An aspartate on a surface loop sits at the heart of this site, offering a binder both a negative charge and a backbone to hydrogen-bond with. It belongs to the target, a diadenosine tetraphosphate (Ap4A) HIT family hydrolase from Actinomycetes.

The target sequence is: MSGCGLCPDGGATPAELAGPALDADGWLAGVLRGYEVPGWFAVFPPRHVESVDALSDGEADELGGALRRLTAAVRSATSCEKVYAVSFGERLPHFHVLIMAVPADLPAELRGAALIGGKDRLNDPAAACDVAQQVAERLRRP

The starting design is a 69-residue minibinder: MSEEERDERFRQLAHEAGRALNERDAAALRRSYRELREFMAREPMSSNQRYRARLHMRLIRERLRELAQ

The predicted pose of the binder on its target:
């Protein structure tokens, strides 16, 4: 879809991703620009849909596996305590789930609902890229 | 120190940094900052460990400035 930053654009990386789009069992995953925190990924279908209830049957059947596999890869790459999964869709209407790794040593003021608001304090594009490469490697394993 | 012992030591330092931030304990924050800086200077670290150490040191500096007001 024209003007959508998460739609694949003729083989080019979606505009809202800070690096390559990864394949998570038919869904795409990647690091969002402005949300370049190690272990944070947007997970989204290649097709432009704007809500979970607009997914095709095939897309819906794939979602749980995609989230499970990406979460496992993120946990392995970061040794995090938890992984949050949230979906807002306010800035980017293209349906996506934001996966966020939470280290055990993260202070309480940045945990839970406060986490996403702390993105600028947690930001590290180089470390986010390094984790994304490790996750990409893990997703290529059978 | 073995890799396993270094990893355990780092986990302890990171846990103490998180705790000091939660409790807003200035003396513990200064101690934790110093220990993290020394660990980073003397020990090999993974990129994930370096990120977590830098993050904690940044948060500690912010908190100490806040507490000095």
């Amino acid at each position: 879809m024209s003007g959508c930053g998460l739609c694949p654009d003729g083989g080019a990386t979606p505009a809202e991703l800070a690096g390559p789009a990864l394949d998570a069992d038919g869904w795409l995953a990647g690091v969002l620009r402005g949300y370049e925190v190690p272990g944070w990924f947007a997970v989204f279908p290649p097709r432009h849909v704007e809500s979970v209830d607009a997914l095709s049957d095939g897309e819906a059947d794939e979602l749980g596996g995609a989230l499970r596999r990406l979460t496992a890869a993120v946990r392995s790459a970061t040794s995090c305590e938890k992984v949050y999964a949230v979906s807002f869709g306010e800035r980017l209407p293209h349906f996506h789930v934001l996966i966020m790794a939470v280290p055990a040593d993260l202070p309480a003021e940045l945990r839970g609902a406060a986490l996403i608001g702390g993105k600028d304090r947690l930001n590290d594009p180089a470390a986010a890229c390094d984790v994304a490469q490790q996750v990409a490697e893990r997703l290529r394993r059978p | 120190m073995s890799e396993e012992e270094r990893d355990e030591r780092f986990r302890q330092l990171a846990h103490e940094a998180g705790r000091a931030l939660n409790e807003r304990d200035a003396a513990a924050l200064r101690r934790s900052y110093r220990e993290l800086r020394e660990f980073m200077a003397r020990e090999p670290m993974s990129s994930n460990q370096r990120y977590r150490a830098r993050l904690h040191m940044r948060l500690i500096r912010e908190r100490l400035r806040e507490l000095a007001q």

That aspartate is the target's Asp105. The binder's first and third helices both meet its loop, and the third also runs past the target's Arg121, Leu122 and Asp124. Each step alters the working design, meaning the best binder so far. All structures and outcomes here are computed predictions, untested by experiment.

What happens with histidine in place of Arg58? This third-helix arginine hydrogen-bonds to the backbone of the target's Arg121. Predicted affinity decreases sharply, and the swap is dropped. The variant has no reliable modelled position on the target, but histidine may simply be too short to reach that backbone.

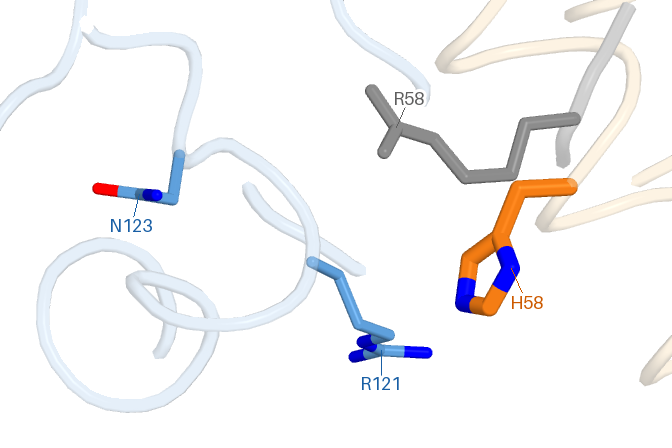
Histidine in place of Arg58 near the target's Arg121 and Asn123, with the old side chain gray, the new one orange and target residues blue. Throughout, dashed lines are the polar contacts of just the one model drawn; only those that persist from model to model count as bonds in the text.

How does the binder fare with glycine in place of Leu55, which rests against the target's Leu122? The swap is computed to be strongly unfavorable, and no convincing complex emerges. Glycine removes the nonpolar side chain and tends to loosen helices, so either effect could be responsible.

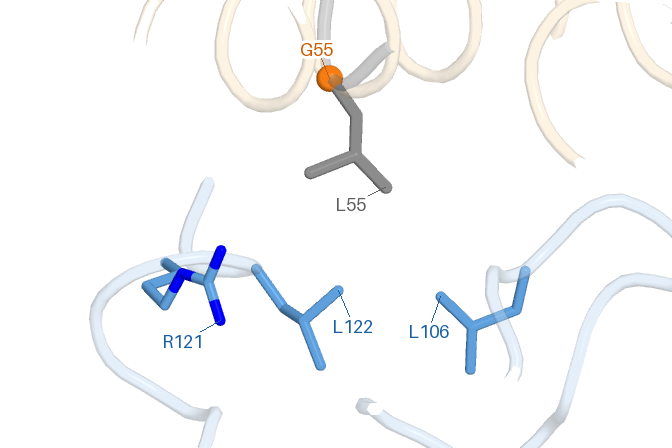
Glycine in place of Leu55, overlaid on the earlier design's pose, with the target's Leu106, Arg121 and Leu122.

What about phenylalanine in place of Arg54, the salt-bridge partner of the target's Asp124? This is expected to hurt badly, leaving the binder's placement uncertain. A large nonpolar ring may sit poorly beside a carboxylate, though the result does not show that the bridge itself is needed.

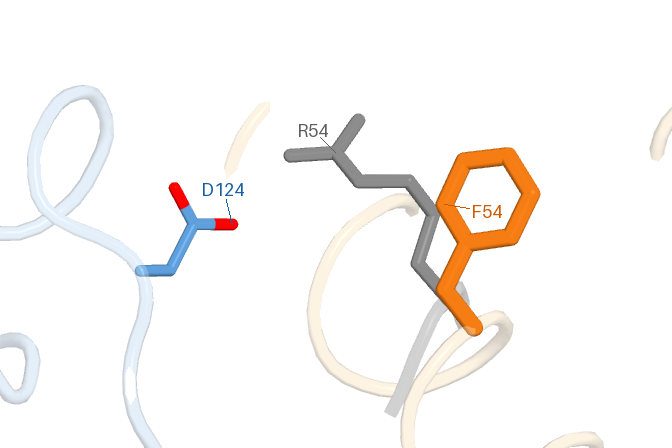
Phenylalanine in place of Arg54, beside the target's Asp124.

What does tryptophan in place of Tyr51 do? From the third helix, the tyrosine lies against the target's Pro38, Leu122, Asp124 and Ala127 and hydrogen-bonds to the Leu122 backbone. Predicted affinity is higher, and Trp51 enters the working design. The indole keeps the hydrogen bond and trades the target's Ala127 for Val37 and Pro103, probably covering this nonpolar patch more fully. Nearby, the binder's Ser47 and Arg52 gain contact with the target's Ala127 and Pro103, respectively. The binder's Arg54 loses its salt bridge, which therefore appears dispensable.

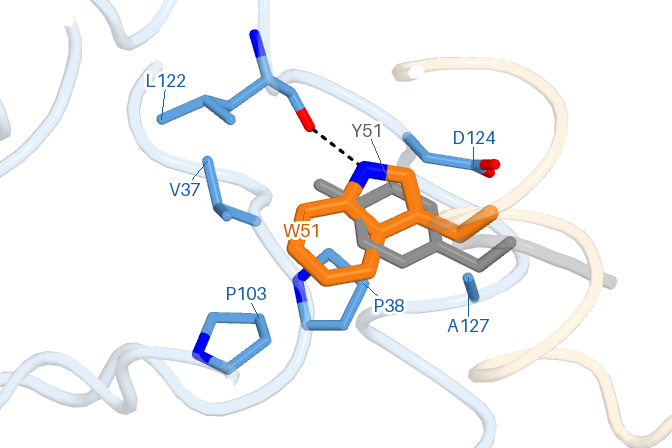
Tryptophan in place of Tyr51, among the target's Val37, Pro38, Pro103, Leu122, Asp124 and Ala127.

What follows from asparagine in place of Ala14 together with lysine in place of Arg54? The first-helix alanine touches the target's Asp105, while the arginine now has no lasting partner. The pair is predicted to be deleterious and is set aside. Lys54 bridges to the target's Asp124, but Asn14 only grazes Asp105. That aspartate gains a hydrogen bond from the binder's His15 while losing its salt bridge to Arg52 and a hydrogen bond from His56. This rearrangement may be the cost, although the swaps cannot be judged separately.

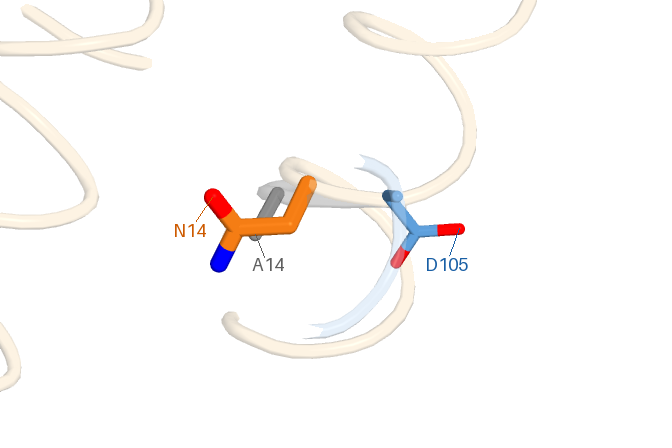
Asparagine in place of Ala14, beside the target's Asp105.

How do asparagine in place of Ser47 and isoleucine in place of Arg52 compare with the working design? The serine touches the target's Ala127 and hydrogen-bonds to Asp130; the arginine lies on the target's Pro103 and pairs with Asp105. Predicted affinity is much lower. Asn47 keeps the hydrogen bond, but Ile52 finds no stable contact, and the target's Asp105 also loses its contact with the binder's Ala14 and a hydrogen bond from His56. A weakened hold on that aspartate is a plausible cause.

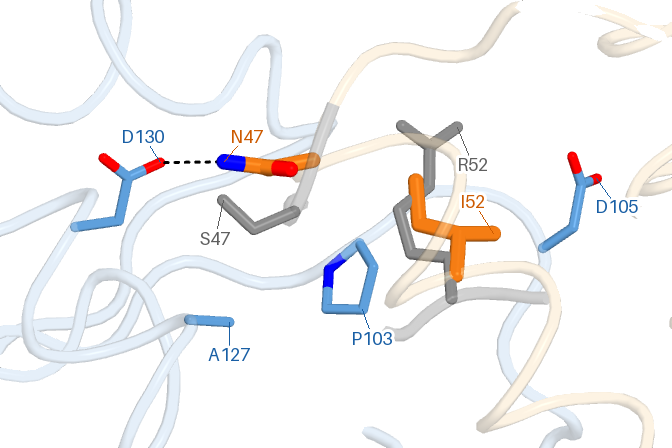
Asparagine in place of Ser47 and isoleucine in place of Arg52, with the target's Pro103, Asp105, Ala127 and Asp130.

On the first helix, what comes of tryptophan in place of Leu21 and lysine in place of Asn22? The leucine sits against the target's Pro107, and the asparagine hydrogen-bonds to the target's backbone at Ala108. Together the swaps are computed to be highly unfavorable. Trp21 lies against the target's Glu109 instead, and Lys22 holds nothing consistently. Losing both original loop contacts probably outweighs the return of the bridge from the binder's Arg54 to the target's Asp124.

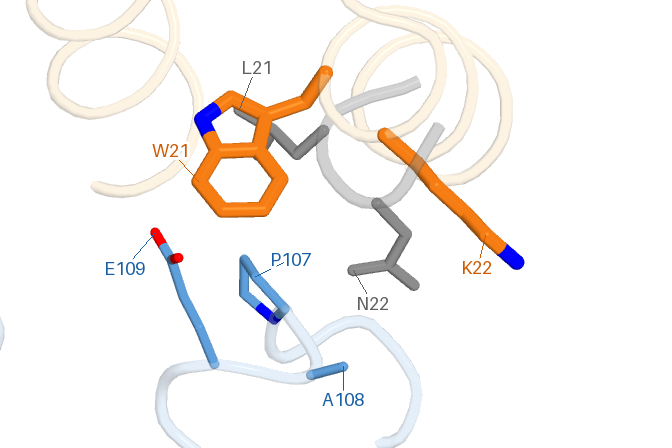
Tryptophan in place of Leu21 and lysine in place of Asn22, with the target's Pro107, Ala108 and Glu109.

What is the effect of leucine in place of Ala14 with aspartate in place of Ser47? The alanine meets the target's Asp105, and the serine meets its Ala127 and Asp130. Predicted affinity decreases steeply, with no dependable bound arrangement. Repulsion between the new carboxylate and the target's Asp130 could explain this, as could crowding by leucine.

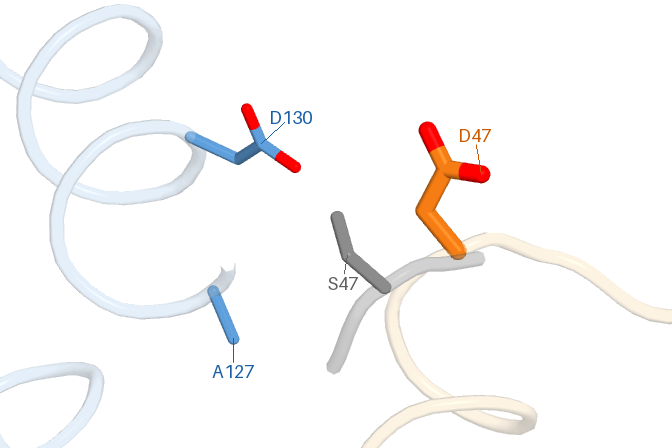
Aspartate in place of Ser47, near the target's Ala127 and Asp130.

And leucine in place of His15, combined with asparagine in place of Glu62? The first-helix histidine only brushes the target's Asp105, whereas the third-helix glutamate forms a salt bridge with its Arg121. The combination is predicted to be severely deleterious, and the binder cannot be placed with confidence. The lost charge pair is a reasonable suspect, but this step isolates neither swap.

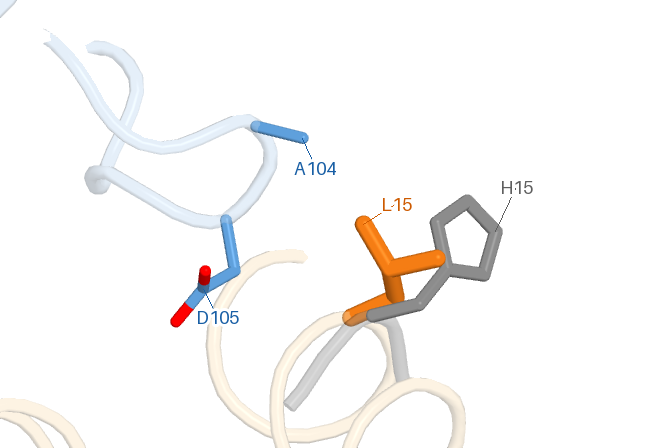
Leucine in place of His15, near the target's Ala104 and Asp105.

What changes with isoleucine in place of Leu13 and leucine in place of His56? Leu13 has no regular contact with the target; His56 leans on the target's Asp105 and hydrogen-bonds to its backbone and side chain. Predicted affinity increases, and both swaps are carried forward. Ile13 stays off the interface, while Leu56 rests on the aspartate without those hydrogen bonds. The contacts do not explain the gain, though leucine's preference for helices might contribute.

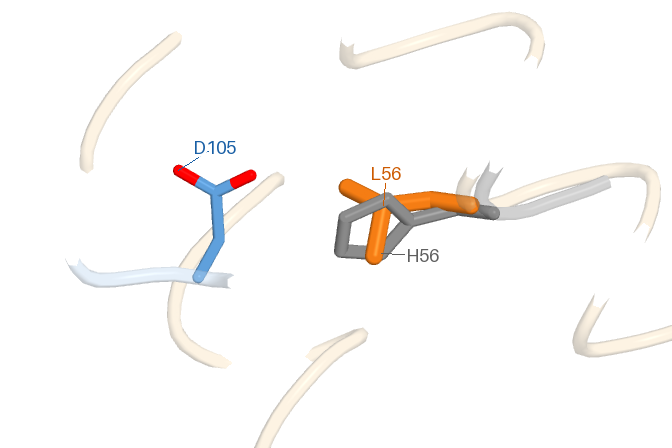
Leucine in place of His56, beside the target's Asp105.

How does leucine in place of His15 behave alongside tyrosine in place of Asn48? The histidine still just skims the target's Asp105. The asparagine, early in the third helix, touches the target's Thr78 and hydrogen-bonds to its backbone. This pair is expected to help, and both join the working design. Leu15 meets the target's Ala104, and Tyr48 spreads across its Pro38, Thr78 and Val131, although the binder's Trp51 loses touch with the target's Pro103. Added nonpolar burial at either position may account for the gain. Since Leu15 is tolerated here, the earlier loss with it more likely comes from replacing Glu62.

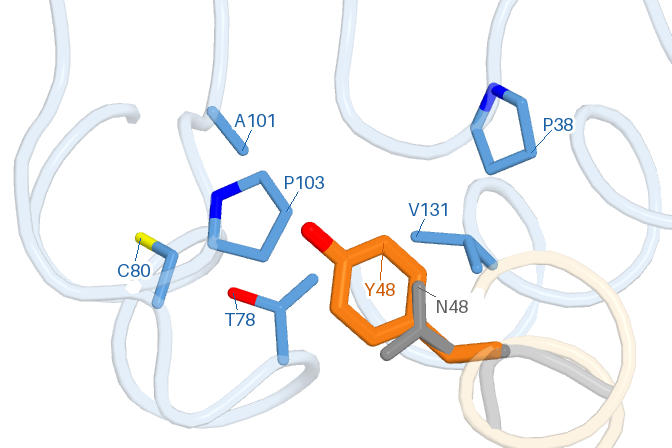
Tyrosine in place of Asn48, among the target's Pro38, Thr78, Cys80, Ala101, Pro103 and Val131.

What results from arginine in place of Leu15 and glutamate in place of Leu59? The first leucine touches the target's Ala104, and the second covers its Pro107 and Leu110. Predicted affinity is far lower. Arg15 makes no persistent contact. Glu59 still touches the target's Pro107 and bridges to Arg121, but lies close to the negative Glu109. The binder's Arg58 also sits near the like-charged Arg121 of the target, and the binder's Leu21 slips off the proline. Repulsion and lost packing seem to cost more than the bridge supplies.

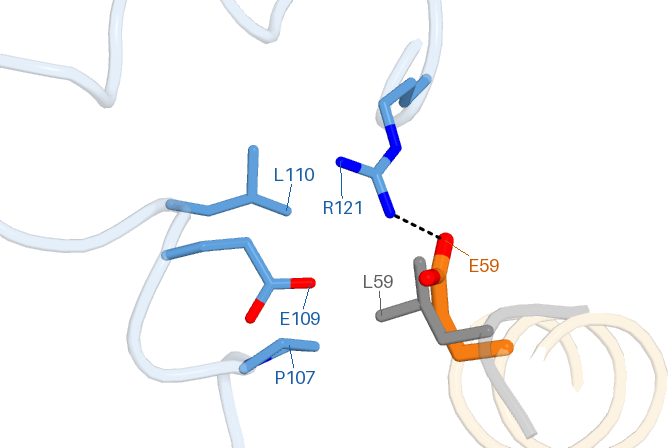
Glutamate in place of Leu59, with the target's Pro107, Glu109, Leu110 and Arg121.

Where do threonine in place of Tyr48 and arginine in place of Trp51 lead? Both rings touch the target's Pro38, the tyrosine extending to its Thr78 and Val131 and the tryptophan to its Val37, Leu122 and Asp124. The swaps are expected to hurt greatly, and no trustworthy complex is modelled. A short polar side chain and a charged one presumably cover this largely nonpolar surface poorly.

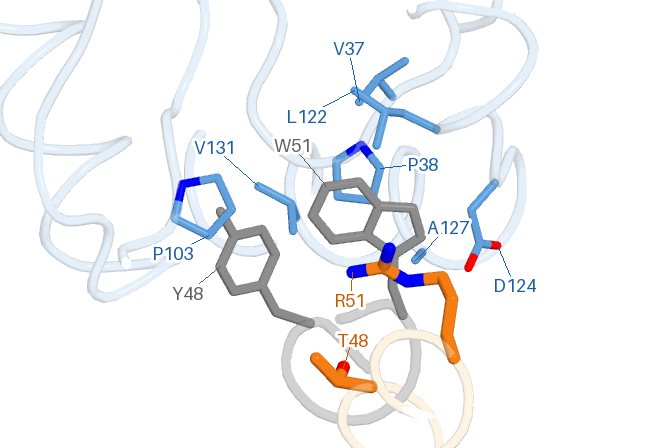
Arginine in place of Trp51 and threonine in place of Tyr48, with the target's Val37, Pro38, Pro103, Leu122, Asp124, Ala127 and Val131.

What of glutamine in place of Tyr48 plus methionine in place of Leu56? The tyrosine spans the target's Pro38, Thr78 and Val131, and the leucine rests on its Asp105. The result is computed to be very unfavorable. Gln48 keeps the target's Thr78 and Val131 and adds a hydrogen bond to the Ala77 backbone, but misses Pro38. Met56 still touches the aspartate, so the missing ring is the likelier cause, though methionine may share the blame.

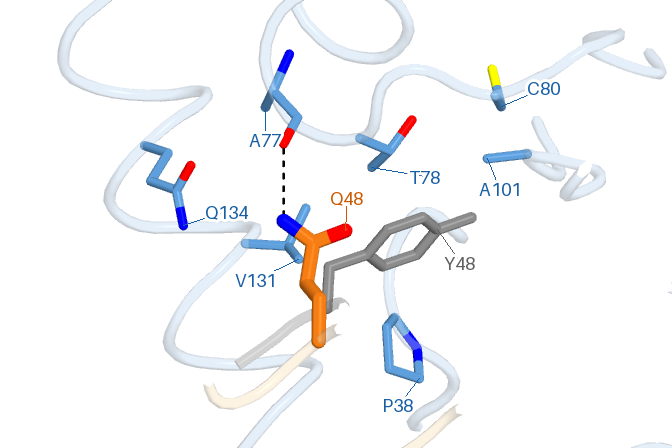
Glutamine in place of Tyr48, among the target's Pro38, Ala77, Thr78, Cys80, Ala101, Val131 and Gln134.

How does the design respond to phenylalanine in place of Leu21 and lysine in place of Tyr48? The leucine contacts the target's Pro107, and the tyrosine its Pro38, Thr78 and Val131. Predicted affinity decreases by a wide margin, and the binding geometry is left unresolved. Lysine may suit the tyrosine's patch poorly, or phenylalanine may be too bulky beside the proline.

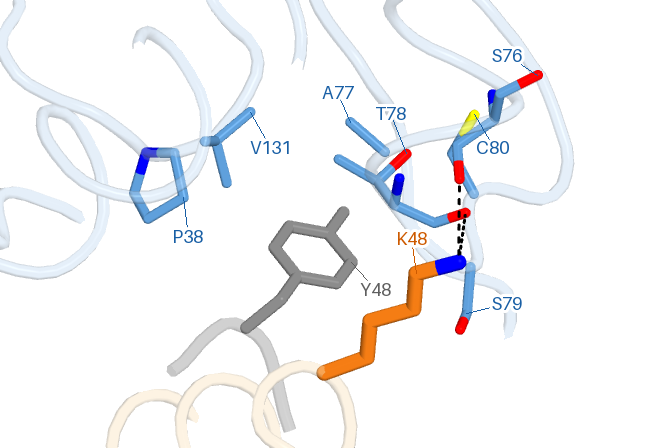
Lysine in place of Tyr48, with the target's Pro38, Ser76, Ala77, Thr78, Ser79, Cys80 and Val131.

What happens with tyrosine in place of Trp51 and glutamine in place of Glu62? The tryptophan covers the target's Val37, Pro38, Leu122 and Asp124, and the glutamate pairs with its Arg121. These swaps are predicted to be deleterious and are not kept. Tyr51 preserves the hydrogen bond to the target's Leu122 backbone but exchanges Val37 for Ala127. Gln62 reduces the salt bridge to a hydrogen bond. The smaller ring probably contributes, given the earlier single swap at that position, and the lost charge may too.

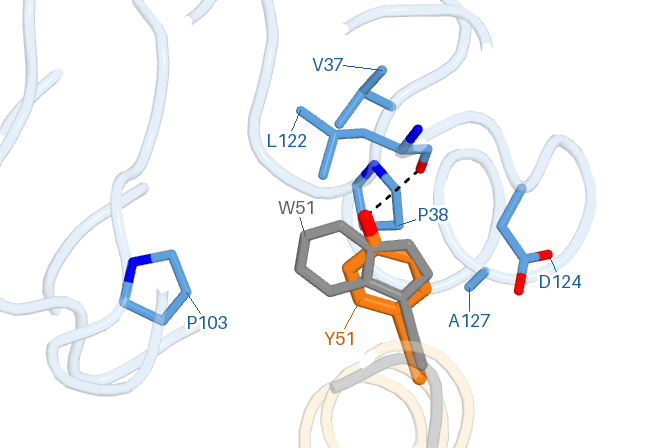
Tyrosine in place of Trp51, among the target's Val37, Pro38, Pro103, Leu122, Asp124 and Ala127.

The best design overall carries Ile13, Leu15, Tyr48, Trp51 and Leu56. Its predicted affinity is much higher than that of the starting design, and its interface is modelled with confidence.

Its sequence is: MSEEERDERFRQIALEAGRALNERDAAALRRSYRELREFMAREPMSSYQRWRARLLMRLIRERLRELAQ

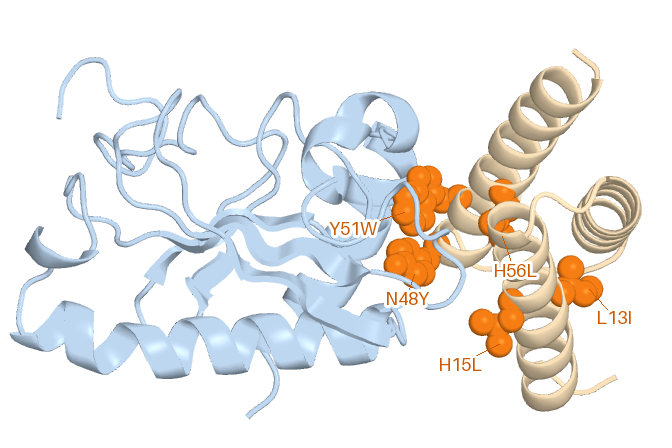
The whole final complex, with the target pale blue, the binder pale orange and side chains that differ from the start as orange spheres.

The predictions favor a third helix with large aromatic side chains around the target's Pro38. Tryptophan at binder position 51, reaching the target's Val37 and Leu122, has the clearest support because it is tested alone. Tyrosine at 48 covers the target's Thr78 and Val131, though its support comes from paired swaps. Leucines suit binder position 55, against the target's Leu122, and positions 21 and 59, against its Pro107. They also fit at 15 and 56, where their individual value is unknown.

Around this packing, the favored designs keep their polar partners: the binder's Arg52 and Glu62 pair with the target's Asp105 and Arg121, Ser47 hydrogen-bonds to the target's Asp130, and Asn22 and Arg58 reach the target's backbone. Binder position 14 stays small.

The predictions argue against glycine at binder position 55, phenylalanine at 54 and histidine at 58. With less certainty, they disfavor bulky rings at 21, polar replacements on the nonpolar patches, and acidic side chains near the target's Glu109 or Asp130. An added salt bridge or hydrogen bond is not expected to pay for itself when it displaces good packing.